Lipoate-protein ligase A from Paenibacillus belongs to a family of enzymes that attach the cofactor lipoate to other proteins. The site considered here combines a beta strand, the loop leading into it and several surrounding helices.

The target sequence, which may be one domain of the protein: MHFHRDFERMYDLIRQALRHSGVQIDKGEIAGAFCPGDYDLSIDGRKFCGIAQRRQSHAFVVQAFVITEGSGASRAELVREFYARAALGARTEDYPQVQSSSTASLQELTGMAPHAASLFAEGVKEVVRRGQSEQGLADAASRLVLPTVAEVQHMASVLQQRYNPAVSPN

The starting design, a 66-residue minibinder: MRRFLIVLGIDPNDPDVVHIFMVFPDDDDDDEWDEESRRDAEELLGEELADLDDDADLEILYFDES

The two are predicted to dock like this:
């Protein structure tokens, strides 16, 4: 129902997480190049992120695959596998539209410091935490009904326990 | 506006690749979480979380569709 807005949310999250790098992040409308709803994110014409979605009857997931460090070109197989897996729930697309030579890491594109995966992940968490401030929660509660933090945490712990049985139950 | 779950993980085959998942309920009118939405979200994330090997980070992000 809100497909384009849901991809825009992922784009906005990543853009905000990289706001201090001083780069302009472009989103490509690659409709018809891959699965329906796929977006690529790029800097200076080189993509560092693929975005796709998968659906069930009552839920869907928007997934971003972000190359943070190292050679983006050497990760062509991982990029190709990402789109192949994302396409399982969508229409079949031509595989030649994945161009590994135009792929780069955030480190290559922004000069991000070593340990870019941790730095990027912390940037994402900071954006989310800022949106969850007491003021942000109050603003959301005045306009829309939101699931409680406990409800969301319960779902996350159930999923995590299901797939990490060695971890003690929460 | 609807609430959604954000999950972060590191690719198990490449520690320099980060995955971000935004999980949304997909009911007809209200887009609210219920038992069926939770069950379907578990199935959608099941294969991805099994591949990540990291503890999922849970964050709530609100948004306004003004």
């Amino acid at each position: 129902m809100h497909f384009h807005r849901d991809f825009e949310r992922m784009y906005d999250l990543i853009r905000q997480a990289l706001r201090h790098s001083g780069v302009q992040i472009d989103k490509g409308e690659i409709a018809g190049a891959f699965c329906p709803g796929d977006y690529d994110l790029s800097i200076d014409g080189r993509k560092f992120c693929g975005i796709a979605q998968r659906r069930q009857s009552h839920a869907f997931v928007v997934q971003a695959f972000v190359i943070t460090e190292g050679s983006g070109a050497s990760r062509a197989e991982l990029v190709r596998e990402f789109y192949a897996r994302a396409a399982l729930g969508a229409r079949t697309e031509d595989y030649p539209q994945v161009q590994s030579s135009s792929t780069a890491s955030l480190q290559e594109l922004t000069g991000m410091a070593p340990h870019a995966a941790s730095l990027f992940a912390e940037g994402v968490k900071e954006v989310v935490r800022r949106g969850q401030s007491e003021q942000g929660l109050a603003d959301a509660a005045s306009r829309l009904v939101l699931p409680t933090v406990a409800e969301v945490q319960h779902m996350a712990s159930v999923l995590q326990q299901r797939y990490n049985p060695a971890v003690s139950p929460n | 506006m609807r609430r959604f779950l954000i999950v972060l993980g590191i690719d198990p085959n490449d520690p320099d690749v980060v995955h971000i998942f935004m999980v949304f309920p997909d009911d007809d009118d209200d887009d609210e979480w219920d038992e069926e939405s939770r069950r379907d979200a578990e199935e959608l994330l099941g294969e991805e979380l099994a591949d990540l090997d990291d503890d999922a980070d849970l964050e709530i992000l609100y948004f306004d569709e003004s």

All structures and binding effects below were computed, and none was measured.

## Design 1: E36F/G46I

E36F/G46I scored about the same as the starting design. Phenylalanine at binder position 36 still lay against target His58 but could not keep glutamate's hydrogen bond. Ile46 reached target Leu159, where glycine had made no lasting contact. The gain and loss may have cancelled.

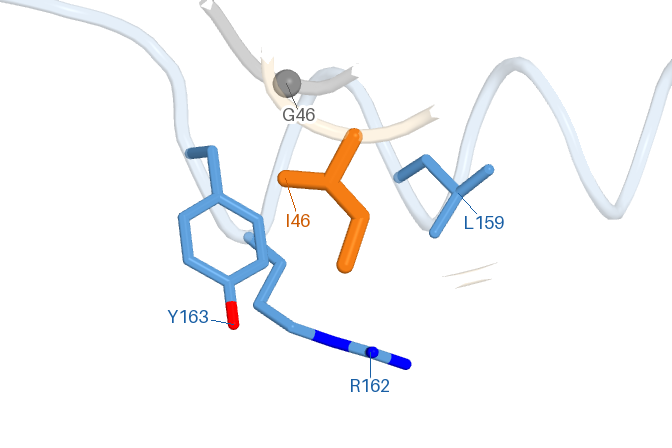
G46I near target Leu159, Arg162 and Tyr163, with the old side chain gray, the new one orange and target residues blue. In every panel, a dashed line is a polar contact in that particular model; the text follows the consensus of the predictions, so the two can differ.

## Design 2: R3A/L58D

With R3A/L58D, predicted affinity hardly moved. Binder Arg3 had hydrogen-bonded to the backbone of target Val145 and Pro147, and alanine gave that up. Binder position 58 had no steady contact as either residue. Arginine's bonds apparently mattered little.

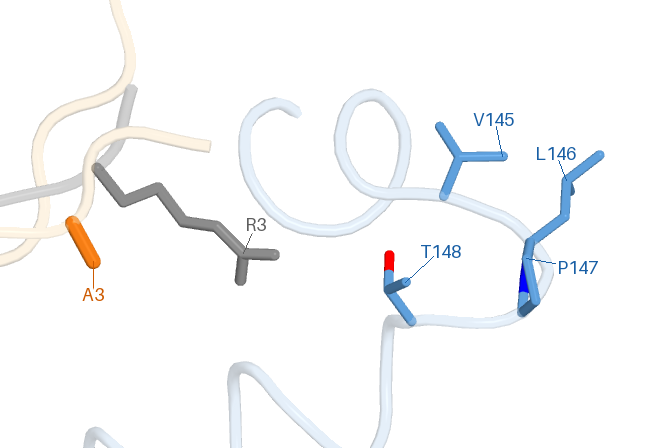
R3A beside target Val145, Leu146 and Pro147.

## Design 3: I6L/I20F

The calculation had no clear preference for I6L/I20F. Binder Leu6 met target Val128 just as isoleucine had. On the binder's second strand, the larger Phe20 kept target Met10, Ile14 and Phe120, added Leu13 and lost Val124. This greasy pocket accommodated a ring without an evident reward.

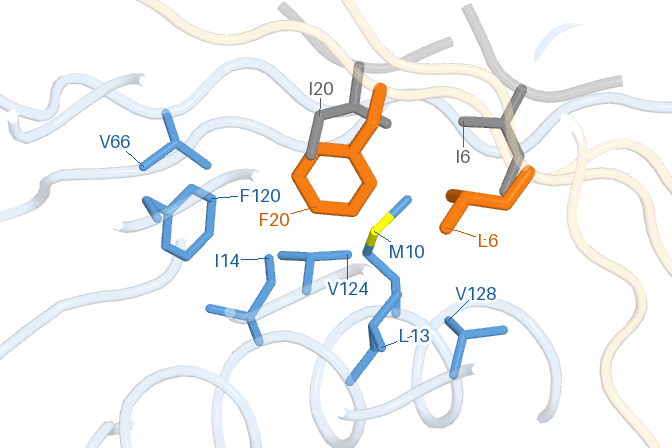
I20F and I6L among target Met10, Leu13, Ile14, Phe120 and Val128.

## Design 4: I20V

I20V also left predicted affinity about level. The smaller binder residue lost target Ile14 and Val124 but kept Met10, Phe120 and its backbone hydrogen bond with Ala64. That strand pairing may matter more than filling the pocket exactly.

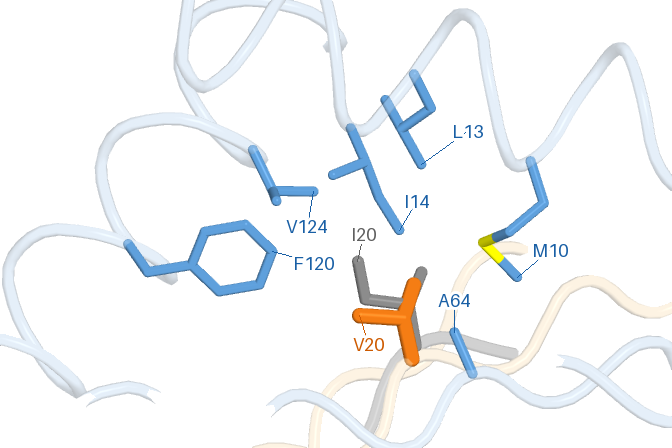
I20V near target Met10, Ala64 and Phe120.

## Design 5: D26S

D26S scored on a par with the start. Serine in this binder loop gave up a salt bridge to target Arg55 while preserving the backbone bond to His58. The charge pair seemed dispensable, as exposed ones often are.

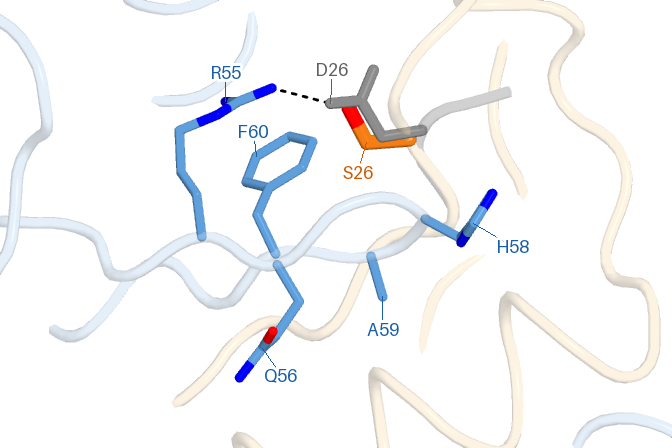
D26S beside target Arg55, His58 and Ala59.

## Design 6: R3K/D26F

R3K/D26F made little difference to predicted affinity. Binder Lys3 held none of arginine's contacts. Phe26 lost the bridge to target Arg55, but spread across target Phe3 and the stretch from Ser57 to Phe60. As with serine, the backbone bond to His58 survived.

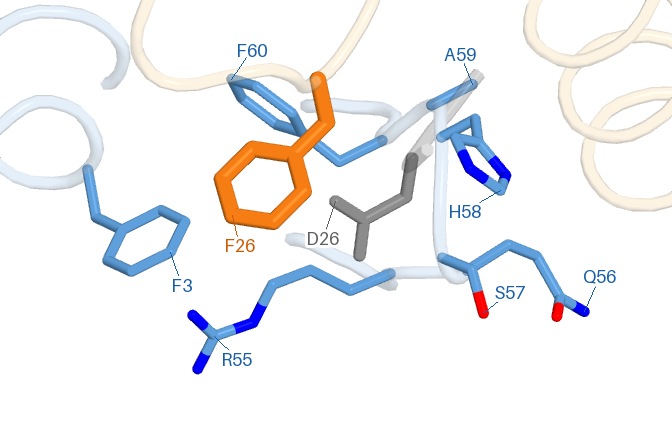
D26F with target Phe3 and Arg55 through Phe60.

## Design 7: L5T

L5T was neither favored nor disfavored. Leu5, on the binder's first strand, had only grazed target Met155, so threonine had little to lose and made no stable contact. The binder shifted on the target, but the starting design remained the running best.

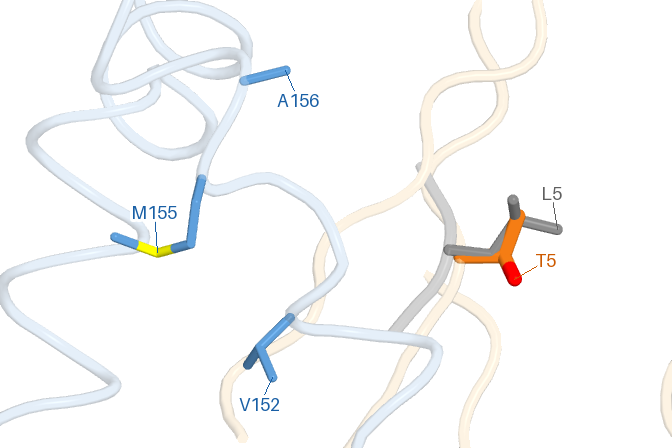
L5T near target Val152, Met155 and Ala156.

## Design 8: M22Q/E42L

Predicted affinity rose with M22Q/E42L. On the binder's second strand, Gln22 lost methionine's contact with target Leu13, stayed against Arg9 and Met10, and added a hydrogen bond to the Met10 backbone. In the binder's helix, Glu42 had formed a salt bridge with target Arg162. Leu42 instead nestled against Pro147, Glu151 and Val152.

The binder shifted, and its Arg38 now reached target Val145 and Pro147. Leucine plausibly suited this largely nonpolar patch better than a glutamate facing Glu151 would, though neither swap was tested alone. Both were carried forward in the new running best.

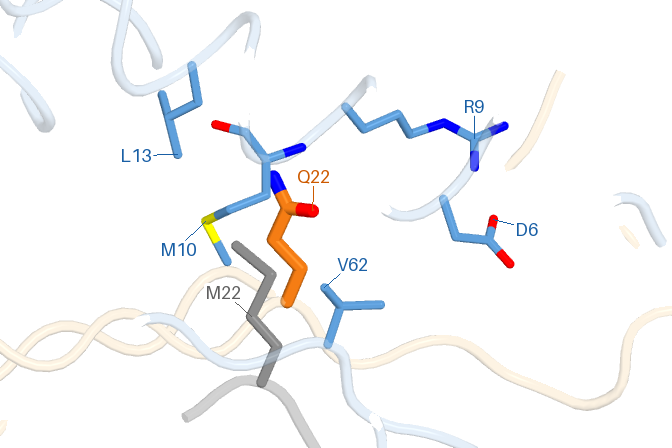
M22Q among target Arg9, Met10, Leu13 and Val62.

## Design 9: R2I/D51Q

R2I/D51Q scored roughly level with design 8. Replacing binder Arg2 removed both a salt bridge to target Asp6 and a like-charge encounter with Arg9, possibly an even trade. Ile2 merely brushed target Ala140, and Gln51 lost a backbone hydrogen bond to target Arg85.

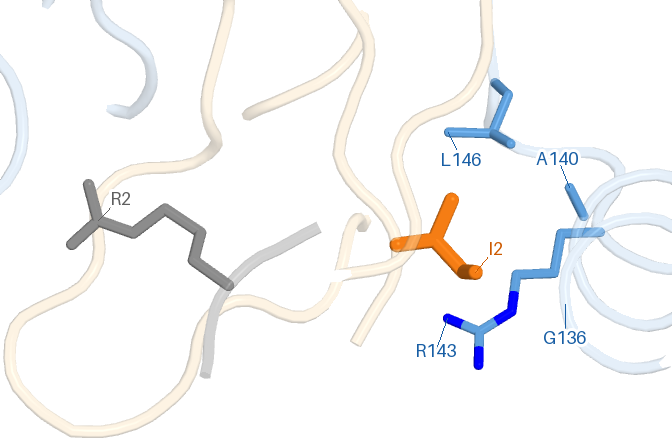
R2I near target Ala140 and Arg143, with the old binder laid onto the new pose.

## Design 10: L5W/I60W

For L5W/I60W, predicted affinity was essentially unchanged. Binder Trp5 covered target Leu146 and Pro147, as leucine had since the shift. Trp60 traded target Thr148 and Val149 for Pro147. The bigger rings found no broader set of partners along this loop.

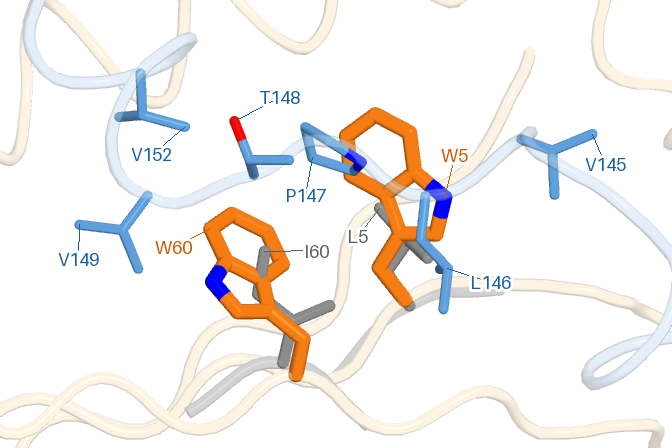
I60W and L5W along target Leu146, Pro147, Thr148 and Val149.

## Design 11: D26T/R38K

D26T/R38K came out about even with the running best. Binder Thr26 still touched target His58, though without the backbone bond. Lys38 kept arginine's salt bridge to target Glu151 and added Leu146 to its contacts with Val145 and Pro147. Both side chains offer a positive tip on a greasy stem.

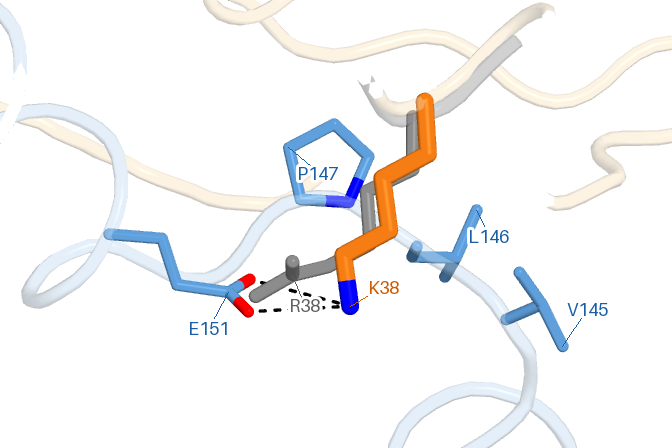
R38K beside target Val145, Leu146, Pro147 and Glu151.

## Design 12: I6T

I6T is expected to be a stronger binder than design 8. Threonine, beta-branched like isoleucine but smaller and more polar, stayed against target Val128. The new contacts lay elsewhere, with the backbone of binder Ala50 and Leu52 hydrogen-bonding to target Gln160. The binder may have settled a little differently, but the local contacts did not explain the gain. Thr6 was carried forward in the new running best.

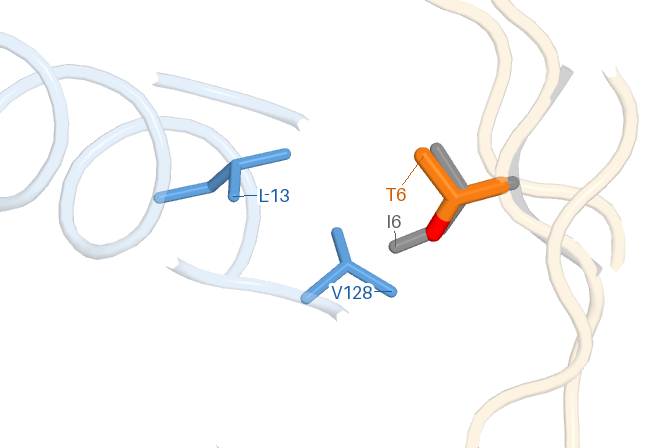
I6T near target Leu13 and Val128.

## Design 13: F4I/I60V

F4I/I60V scored much like design 12. Binder Ile4 retained only a faint touch on target Arg9, where phenylalanine had rested. Val60 kept target Val149 and exchanged Thr148 for Val152. Both positions seemed to tolerate a smaller hydrophobic residue.

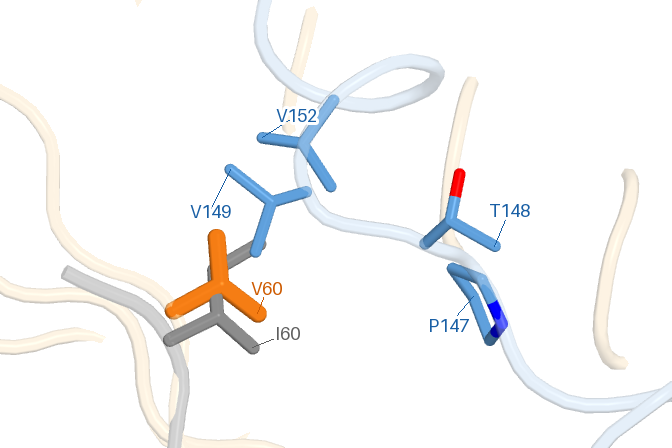
I60V among target Thr148, Val149 and Val152.

## Design 14: E59D

Predicted affinity held steady with E59D. Although shorter by one carbon, the aspartate on the binder's third strand still formed the salt bridge to target Lys125, whose flexible side chain could presumably meet either acid.

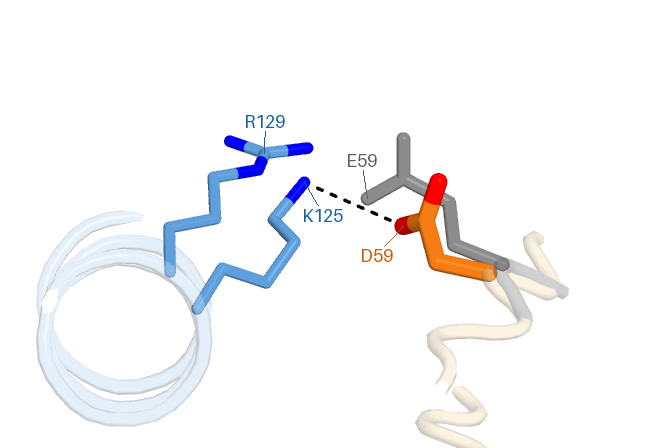
E59D near target Lys125 and Arg129.

## Design 15: L44W/E48H

Predicted affinity fell with L44W/E48H. Leu44, in the binder's helix, had fitted among target Arg54, Gln56, Ala59, Phe60 and Val61. Tryptophan reached only Gln56 and Val61. His48 lost glutamate's salt bridge to Arg54, and binder Asp40 lost its bond to the target Ser57 backbone. Excess bulk, the missing charge or both could have loosened the helix.

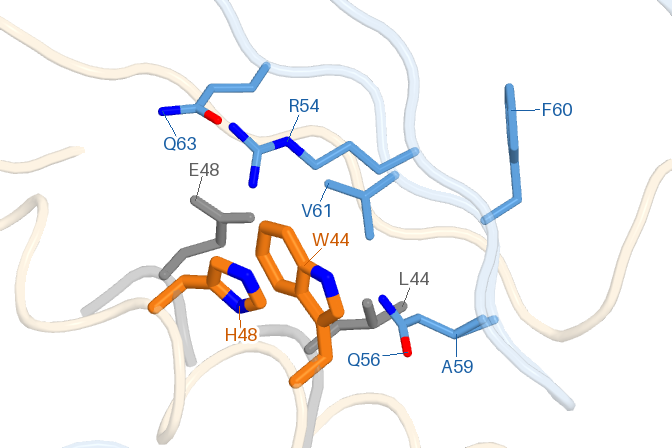
L44W and E48H facing target Arg54, Gln56 and Val61.

## Design 16: I20V/D64L

I20V/D64L brought no clear change in predicted affinity. Binder Val20 lost target Ile14 and Phe120 but again kept the backbone bond with Ala64, alongside its Met10 contact. Leu64 dropped aspartate's hydrogen bond to target Ser133 and only skimmed the nearby surface.

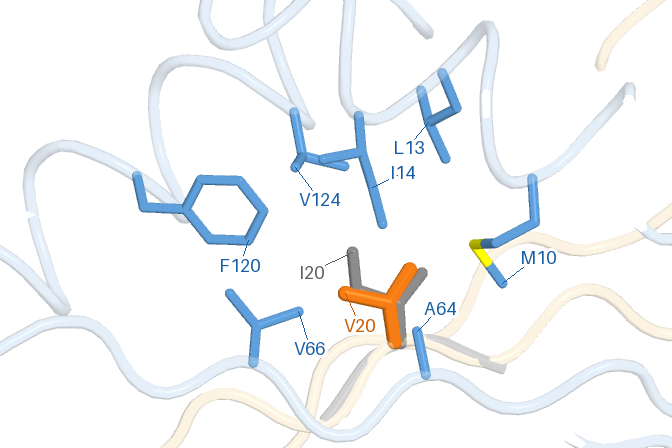
I20V among target Met10, Ile14, Ala64 and Phe120.

## Design 17: D40M/E43L

D40M/E43L was disfavored by the calculation. Binder Asp40 had hydrogen-bonded to the backbone of target Ser57 and His58, a job that suits a short carboxylate. Methionine touched Gln56 and Ala59 but lost those bonds. Leu43 firmed up a faint contact with target Leu159, so position 40 looked the likelier cause.

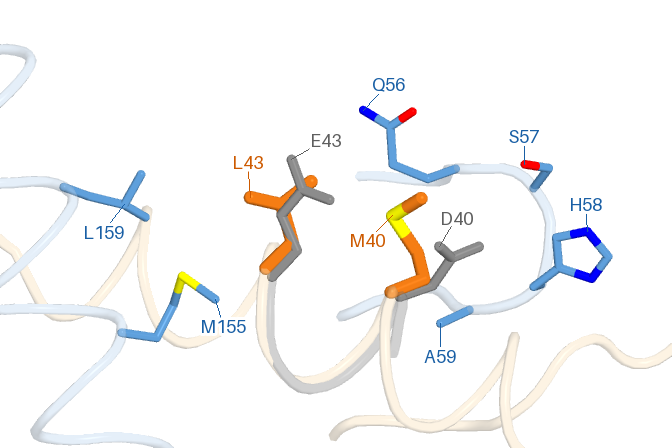
D40M and E43L with target Gln56, Ser57, His58 and Leu159.

## Design 18: D40Y/F63E

D40Y/F63E scored below the running best. Binder Tyr40 lay against target Ser57 and His58 without aspartate's hydrogen bonds. Glu63 lost phenylalanine's contact with target Gly131 and put a charge beside the nonpolar Val128. Either swap could have hurt, although the echo of design 17 pointed toward Asp40.

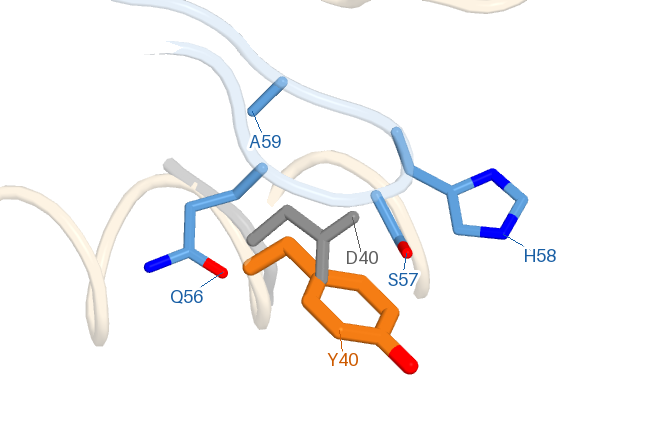
D40Y against target Gln56, Ser57, His58 and Ala59.

## Design 19: R38K/F63V

With R38K/F63V, predicted affinity was higher than for design 12. Binder Lys38 lost arginine's hydrogen bond to the target Val145 backbone, but lay along Val145, Leu146 and Pro147 and kept the Glu151 salt bridge. Val63 withdrew from target Gly131 and scarcely met Val128. Elsewhere, binder Trp33 gained target Pro147 and binder Glu48 gained target Gln63.

Removing the ring may have let the binder seat better. R38K had brought no gain in design 11, but its partner swap and background differed, so the credit could not be divided. Both swaps were kept.

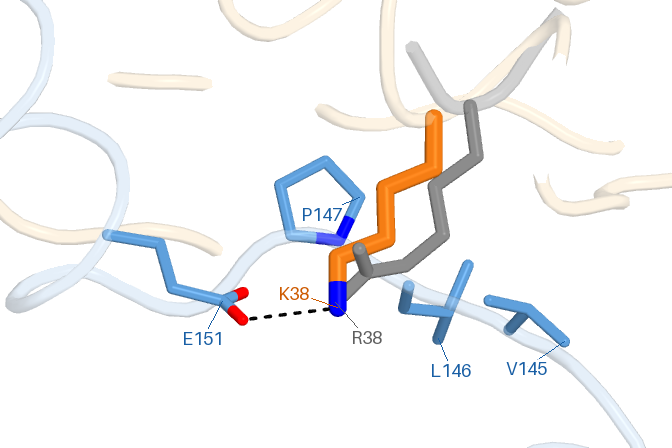
R38K along target Val145, Leu146, Pro147 and Glu151.

## What this target wants

Design 19 was the overall best, carrying I6T/M22Q/R38K/E42L/F63V. It scored far above the start, with a confidently predicted interface.

Its sequence: MRRFLTVLGIDPNDPDVVHIFQVFPDDDDDDEWDEESKRDALELLGEELADLDDDADLEILYVDES

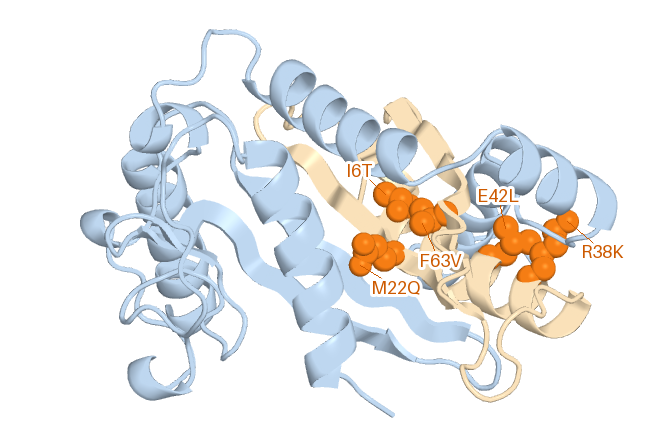
The final complex, with the target pale blue, the binder pale orange and side chains that differ from the start as orange spheres.

The predictions favor a binder that pairs with the target's strand. Binder Val18, Ile20, Gln22 and Phe24 made backbone bonds with target Val66, Ala64, Val62 and Phe60, while their mostly hydrophobic side chains met the neighboring helices. Position 20 accepted valine, isoleucine or phenylalanine.

In the binder's helix, the predictions favor aspartate at 40 for the target's Ser57 and His58 backbone, leucine at 44 against Ala59 to Val61, and an acid at 48 for Arg54. Leucine at 42 and a long, positive residue at 38 suited the patch around target Pro147 and Glu151. Near target Val128, the best design had modest side chains, threonine at binder position 6 and valine at 63.

Avoid large, uncharged replacements for binder Asp40, and avoid adding bulk at 44 while removing the acid at 48. Those warnings come from paired swaps, so individual blame is uncertain. Binder positions 2 to 5, 26 and 60 tolerated varied side chains, but none of those changes brought a predicted gain.